# Mutating a nanobody against a CoA-binding domain protein

The target was a CoA-binding domain-containing protein from Rhodobacterales.

Target sequence: MLENPSDAEIYDLLATPLRIALVGASLNPARASHSVGNMLAGRGHHVVGVNPGHAGTPLFGQLIVARLEDVPGPVDMVDVFRQSDALPAIVETVITQMPSVKVIWTQLDVVHEEAAARARAAGLMVIQDRCPVIEYRRLF

Starting nanobody, numbered sequentially rather than by an antibody scheme: QLQLVESGGGLVQAGGSMRLSCAASGTIINYFIGWHRQAPGKQRELVAKIIGTFGFYDDSVKGRFTISRDNTKNTVYLQMNSLKVEDTAVYYCAAEGATDDGPIYWGQGTQVTVSS

A model of the two together, with the target as the first chain:
Amino acid sequence: MLENPSDAEIYDLLATPLRIALVGASLNPARASHSVGNMLAGRGHHVVGVNPGHAGTPLFGQLIVARLEDVPGPVDMVDVFRQSDALPAIVETVITQMPSVKVIWTQLDVVHEEAAARARAAGLMVIQDRCPVIEYRRLF
Amino acid sequence: QLQLVESGGGLVQAGGSMRLSCAASGTIINYFIGWHRQAPGKQRELVAKIIGTFGFYDDSVKGRFTISRDNTKNTVYLQMNSLKVEDTAVYYCAAEGATDDGPIYWGQGTQVTVSS
Repeated sequence: MLENPSDAEIYDLLATPLRIALVGASLNPARASHSVGNMLAGRGHHVVGVNPGHAGTPLFGQLIVARLEDVPGPVDMVDVFRQSDALPAIVETVITQMPSVKVIWTQLDVVHEEAAARARAAGLMVIQDRCPVIEYRRLF
Repeated sequence: QLQLVESGGGLVQAGGSMRLSCAASGTIINYFIGWHRQAPGKQRELVAKIIGTFGFYDDSVKGRFTISRDNTKNTVYLQMNSLKVEDTAVYYCAAEGATDDGPIYWGQGTQVTVSS
């Protein structure tokens, strides 16, 4: 049983424009991160893709950056499209280098309970195993 | 290892309708599943994608094509209405998990030919 926030908390989060760092950004339309990132940008969120292989390329109305800590300006939410075993390093980067971040959101089947517990202990909201596309349809 | 099998393709007259099916070897509930097509001499292109009940569509097919799923049958459908000659292509089903570094599973494809 995942310890995700309530429906009301997720609704409130998604109801306001967010500055999002999207880890695992892809230029390939077949990838989930491409579809979800474009949907988020289309709803008015500021979405910066993170992908070392494509840094400097336009996506989601911004330029892709190589590393999560390179995202310019404050970040509200880190949206993770990487395999579960990448979560500890992402959480560590957020905790140590990105003090504006309030939320870590992981996609379907991306779950790491130790990393999530560490993030929650640092005061972050953690949403795991959820897709913003599904949550928008379910809650709005 | 998810396996995908397309069916339902064939020959249809312009203005006609056709329904493609994509049967999966296992549960599809947590996958982005989509239809892509490849016309001769062209690159494969996304046509429609579904996660949950929400569909994403290429502009060229909006209003004409509808993607849907039946999770109890592990099957995704593409209803194609008002077909045009330019819809002629091999149509491939694809399933992708949430990560940028995971595999994309592809079906073998089904031919759709729209005659004038």

Every structure and outcome here came from a model's prediction of the interface, and none was measured at the bench.

## Round 1: G97R+T99V+D100S

With G97R+T99V+D100S in CDR3, the modelled interface improved, and this became the running best. R97 formed a salt bridge with target D109, whereas glycine had only grazed target A32. V99 kept threonine's contacts with target R31, F81 and R82 but left Q83. S100 exchanged aspartate's salt bridge to target R82 for hydrogen bonds to target S33 and the G24 backbone. No single mutation could be credited.

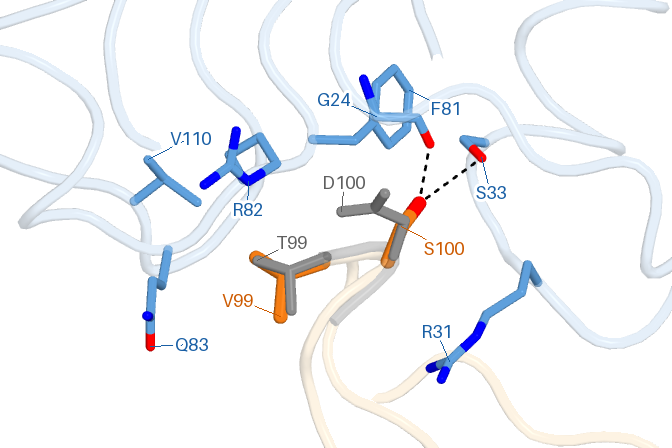
D100S and T99V near target G24, S33, F81 and R82, with old side chains gray, new ones orange and target residues blue. Dashes in these pictures mark polar contacts in a single prediction; the text follows the consensus of the predictions, so the two can differ.

## Round 2: N30M

N30M in CDR1 ranked far lower than the running best. Methionine still lay against target L108 and D109, but asparagine's hydrogen bond to D109 disappeared. The acidic group probably needed a hydrogen-bond donor beside it.

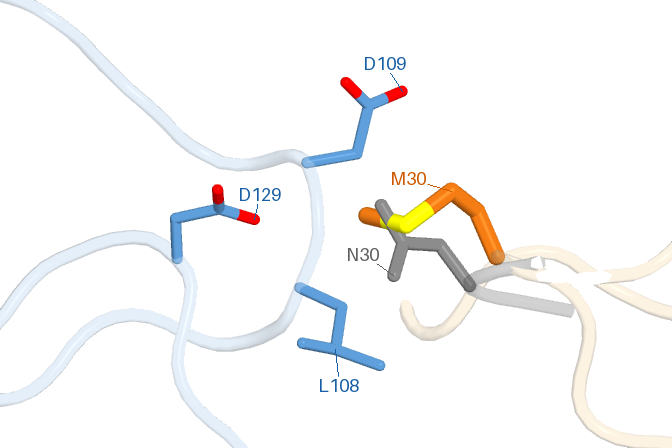
N30M beside target L108, D109 and D129.

## Round 3: V99F

Predicted affinity fell sharply with V99F. Valine had touched target F81 and R82 and made a backbone hydrogen bond to R31; phenylalanine instead met target R82, Q83 and V110. The ring may have been too bulky to let CDR3 sit as before.

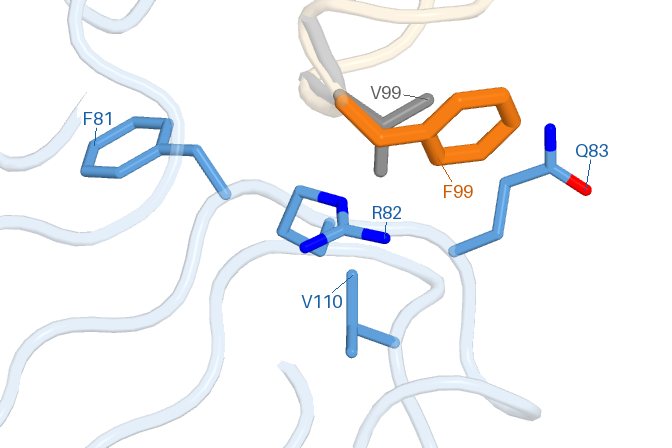
V99F among target F81, R82, Q83 and V110.

## Round 4: A98I+G102Y+I104P

The CDR3 combination A98I+G102Y+I104P badly underperformed in silico. Previously, A98 had touched target Q107, while I104 and the G102 backbone held target R31. The mutant could not be placed reliably, so its contacts were unknown. Added bulk or proline's rigidity might have distorted the loop.

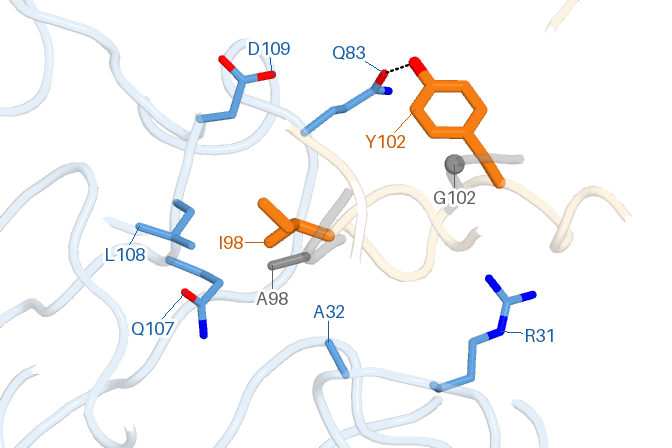
A98I and G102Y with target R31, Q107 and L108.

## Round 5: F54M+F56W+A98L

F54M+F56W+A98L ranked much lower. In the running best, both CDR2 phenylalanines rested on target V133, F56 also reached target S35 and M39, and A98 met target Q107. No dependable binding arrangement emerged for the mutant, leaving the responsible change unidentified.

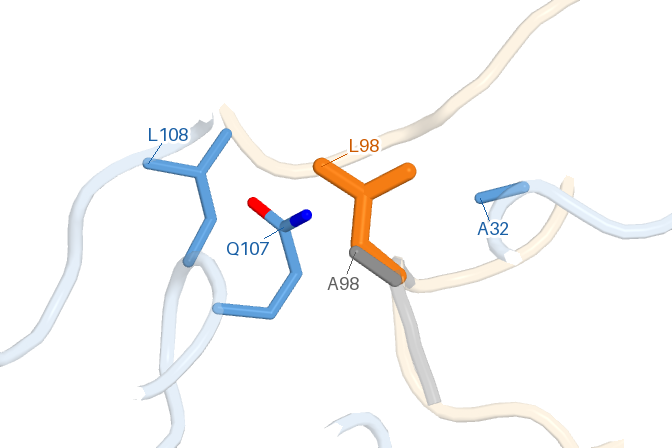
A98L near target A32, Q107 and L108.

## Round 6: I104L

The I104L variant was predicted to bind far more weakly. Isoleucine had leaned against target R31, but leucine found no lasting partner. Elsewhere in CDR3, S100 lost its hydrogen bonds to target G24 and S33, and D101 its salt bridge to target R82. Moving a side-chain branch apparently unsettled the wider loop.

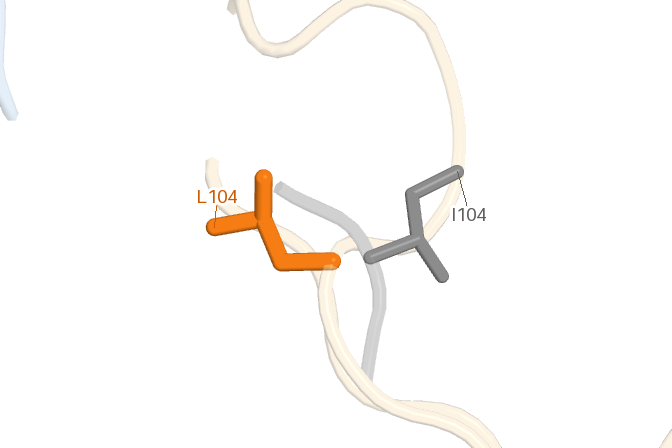
I104L, with the old binder overlaid on the new pose and no target residue near enough to draw.

## Round 7: F32W

F32W in CDR1 outperformed the running best in silico and replaced it. Phenylalanine had contacted target A32, L108 and C131; tryptophan lay along the target helix at A32, S35 and V36. Binder I51 picked up target L108, and binder A98 took over the target F81 contact from V99. The larger ring plausibly covered the helix more fully.

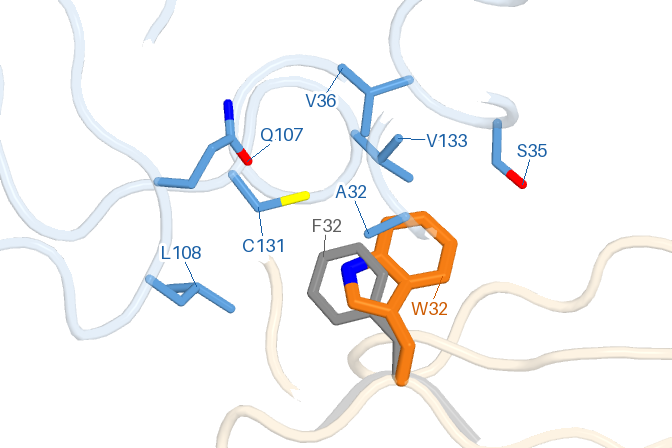
F32W with target A32, S35, V36, L108 and C131.

## Round 8: S100F

S100F ranked lower than the new running best. Phenylalanine preserved the main-chain hydrogen bonds to target R31 and F81 and still touched G24, but serine's bonds to target S33 and the G24 backbone were lost. The missing hydroxyl probably outweighed a hydrogen bond gained between binder T53 and target R137.

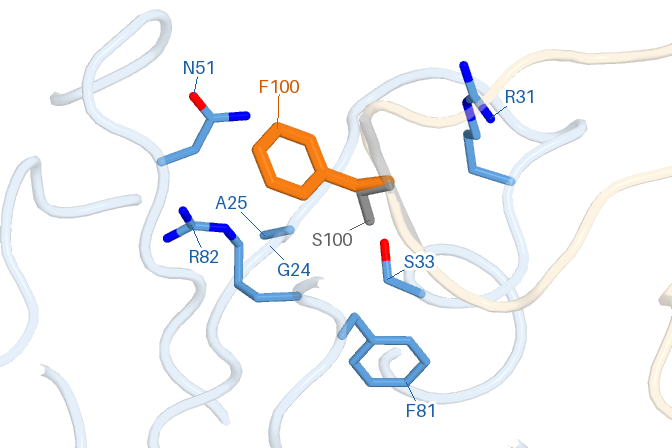
S100F beside target G24, R31, S33 and F81.

## Round 9: W32V

With W32V, the modelled interface deteriorated. Valine reached target A32 but not S35 or V36, and binder N30 and I51 both lost target L108. Contacts regained by binder T53 and V99 did not compensate, consistent with position 32 needing a large ring.

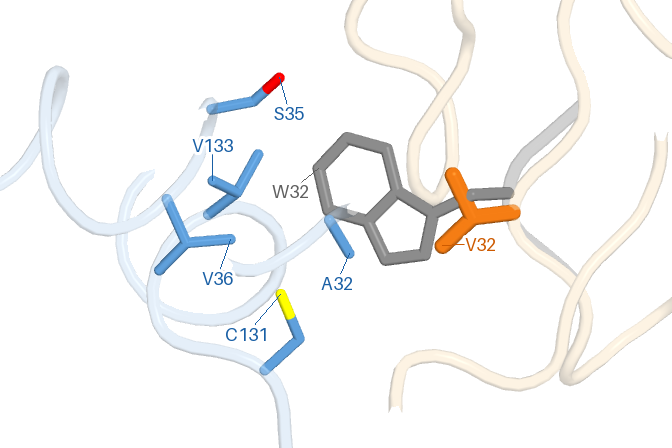
W32V facing target A32, S35 and V36.

## Round 10: N30D

Predicted affinity fell with N30D. Asparagine's contact with target L108 and hydrogen bond to D109 gave way to a negative charge close to that same acidic D109. Because aspartate has nearly the same shape, repulsion and the missing donor were the likely causes.

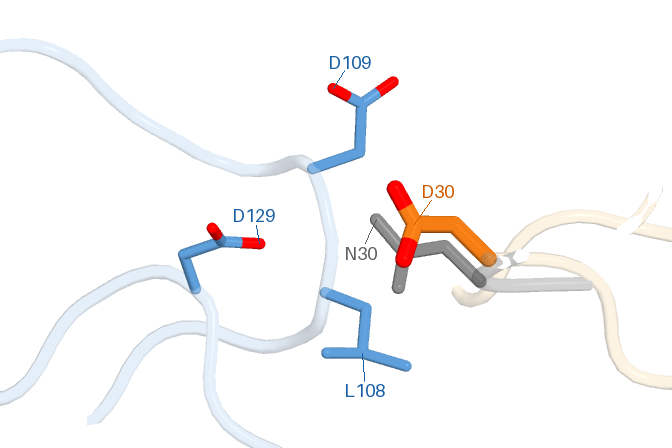
N30D near target L108, D109 and D129.

## Round 11: V99D

V99D ranked far below the running best. Valine had rested against target R82 and Q83, whereas the mutant yielded no trustworthy complex. Despite the nearby arginine, a charge seemed unwelcome, perhaps because partly burying a carboxylate is costly.

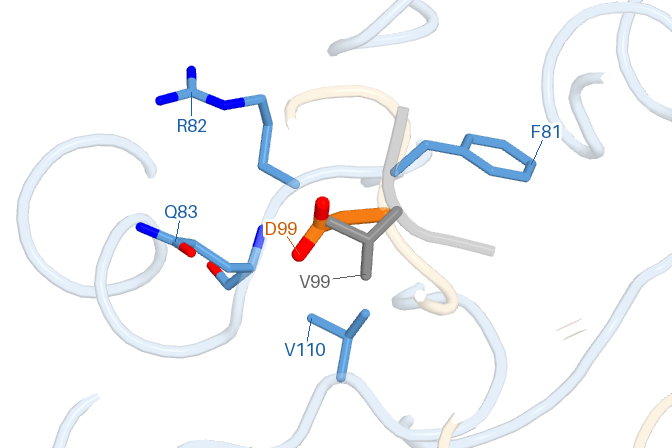
V99D with target F81, R82, Q83 and V110.

## Round 12: N30K+F56M+A98L

The modelled interface deteriorated greatly with N30K+F56M+A98L, which spanned all the CDRs. K30 abandoned target L108 and D109 for a salt bridge with D129, and M56 met target S35 instead of V133. L98 added target A32 and L108 to alanine's contacts, while binder S100 lost its bond to target S33. Losing the D109 hydrogen bond echoed rounds 2 and 10, although the mutations' effects could not be separated.

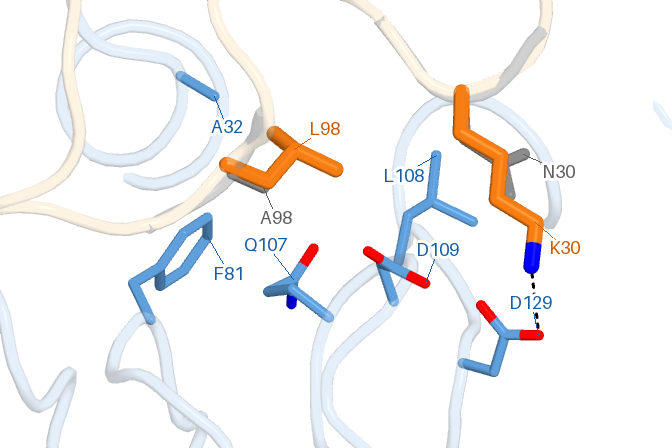
A98L and N30K among target F81, Q107, L108, D109 and D129.

## Round 13: K49I

K49I in CDR2 sharply lowered predicted affinity. Lysine had hydrogen-bonded to target S35 and the backbone of P29 and R31; isoleucine merely brushed S35. Binder N30 also lost its hold on target L108 and D109. This site appeared to need a long side chain ending in a donor.

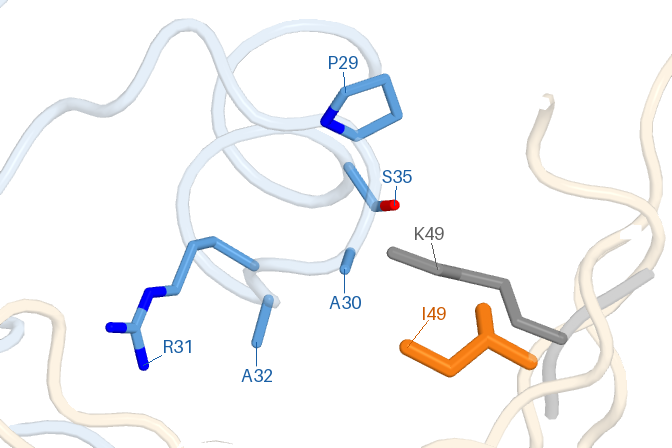
K49I beside target P29, R31 and S35.

## Round 14: G52F+V99L+D101Y

G52F+V99L+D101Y underperformed in silico by a wide margin. Beforehand, G52 in CDR2 had skimmed target I134, and V99 had contacted target R82 and Q83, which D101 only grazed. Every mutation added bulk, but the predicted placement was too uncertain to show whether crowding was responsible.

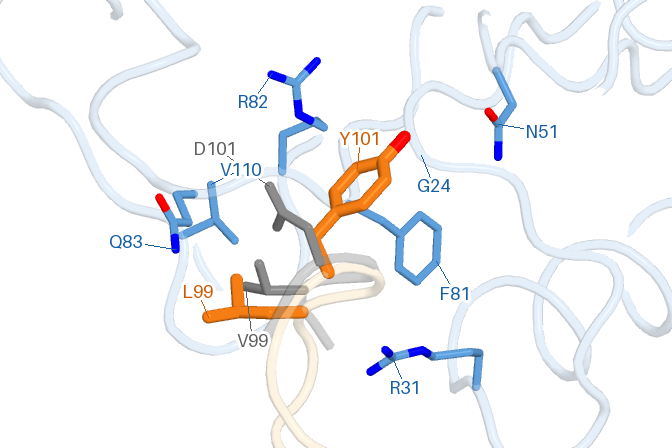
V99L and D101Y near target F81, R82 and Q83.

## Round 15: D101Q

The D101Q variant was predicted to bind more weakly. Both side chains made only marginal contact with target R82 and Q83. However, neighbouring binder S100 lost its hydrogen bonds to target G24 and S33 while gaining one to the F81 backbone, suggesting an indirect effect through CDR3 shape.

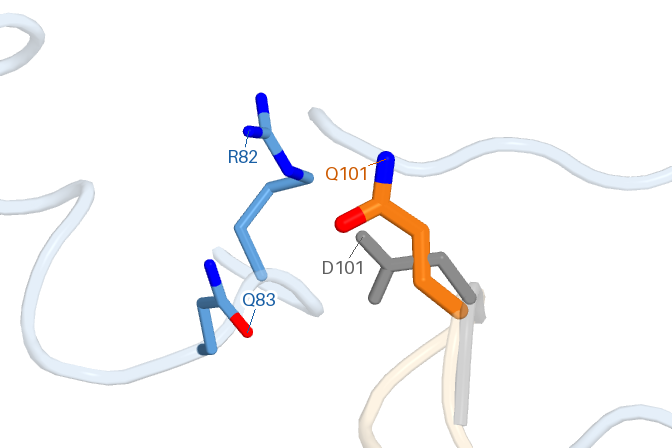
D101Q alongside target R82 and Q83.

## Round 16: F54M

F54M left predicted affinity essentially unchanged and was not carried forward. Methionine kept the ring's contacts with target V133 and R137 but not I134. Binder T53 gained a hydrogen bond to target R137, while binder A98 lost target F81. A flexible hydrophobic chain seemed an adequate substitute at this CDR2 position.

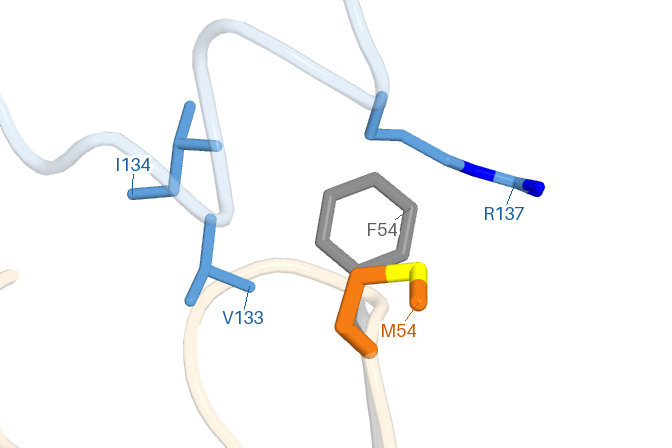
F54M against target V133, I134 and R137.

## Round 17: I51L

I51L in CDR2 ranked much lower. Leucine retained target L108, C131 and I134 but lost V133. Isoleucine's branching may have fitted this hydrophobic patch more closely, though so modest a contact change did not fully explain the drop.

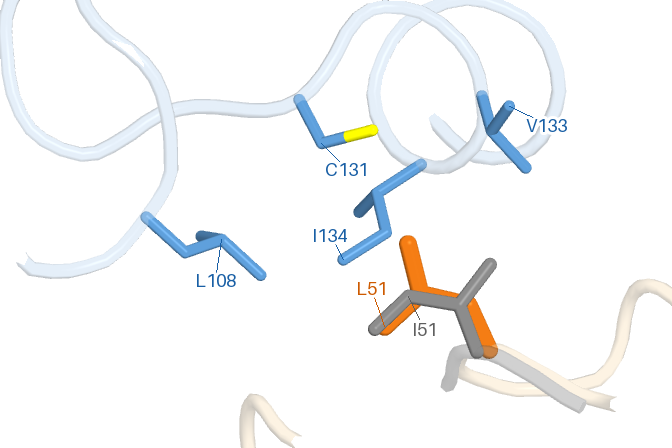
I51L among target L108, C131, V133 and I134.

## Round 18: R97N+V99N+S100L

Predicted affinity fell steeply with R97N+V99N+S100L. N97 lacked arginine's salt bridge to target D109, and L100 lacked serine's hydrogen bonds to target G24 and S33. N99 bonded to the target Q83 backbone but left R82. Any of these CDR3 losses could have contributed.

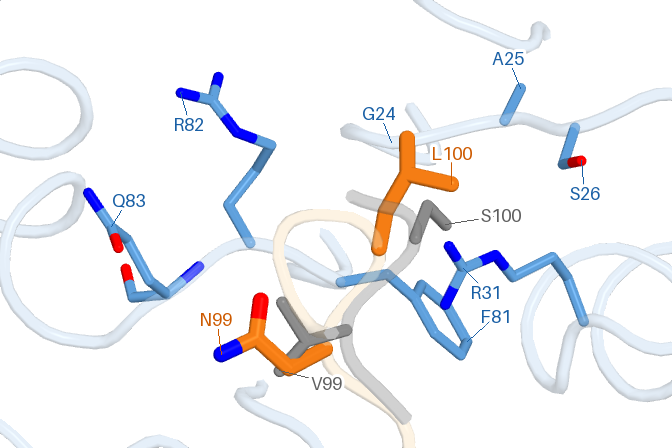
S100L and V99N with target G24, R31, F81 and Q83.

## The overall best design

The best design came from round 7 and carried F32W+G97R+T99V+D100S. It ranked far higher than the starting nanobody, and its interface was predicted with confidence.

Final sequence: QLQLVESGGGLVQAGGSMRLSCAASGTIINYWIGWHRQAPGKQRELVAKIIGTFGFYDDSVKGRFTISRDNTKNTVYLQMNSLKVEDTAVYYCAAERAVSDGPIYWGQGTQVTVSS

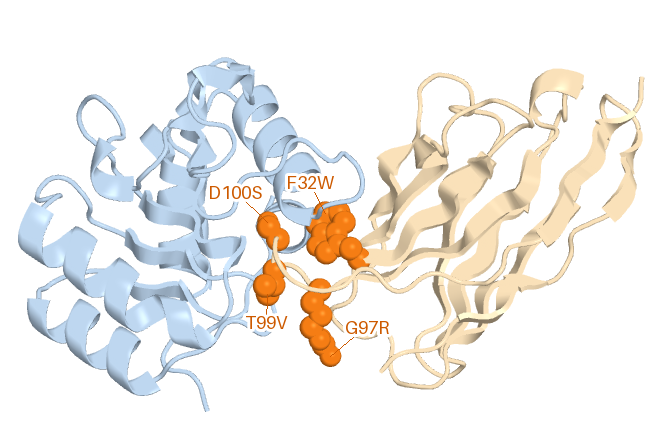
The whole final complex, with the target pale blue, the binder pale orange and side chains that differ from the start as orange spheres.

## What the predictions favored

In CDR1, the predictions favored tryptophan at 32 against the target helix and asparagine at 30, a neutral donor for target D109. In CDR2, they favored lysine at 49 for target S35 and nearby backbone, and isoleucine at 51 for the hydrophobic patch around target V133. Binder F54 and F56 bordered that patch, with methionine tolerated at 54.

In CDR3, the preferred pattern was a compact nonpolar valine at 99, a small hydroxyl at 100 for target G24 and S33, and isoleucine at 104 against target R31. Binder R97 paired with target D109, though it was never tested alone, and binder E96, never mutated, paired with target R31.

The changes to avoid were removing hydrogen-bond donors at binder 30, 49 or 100, shrinking 32 to valine, and putting a ring or a negative charge at 99. Even mild-looking mutations were disfavored, including leucine for isoleucine at 51 or 104 and glutamine for the peripheral D101.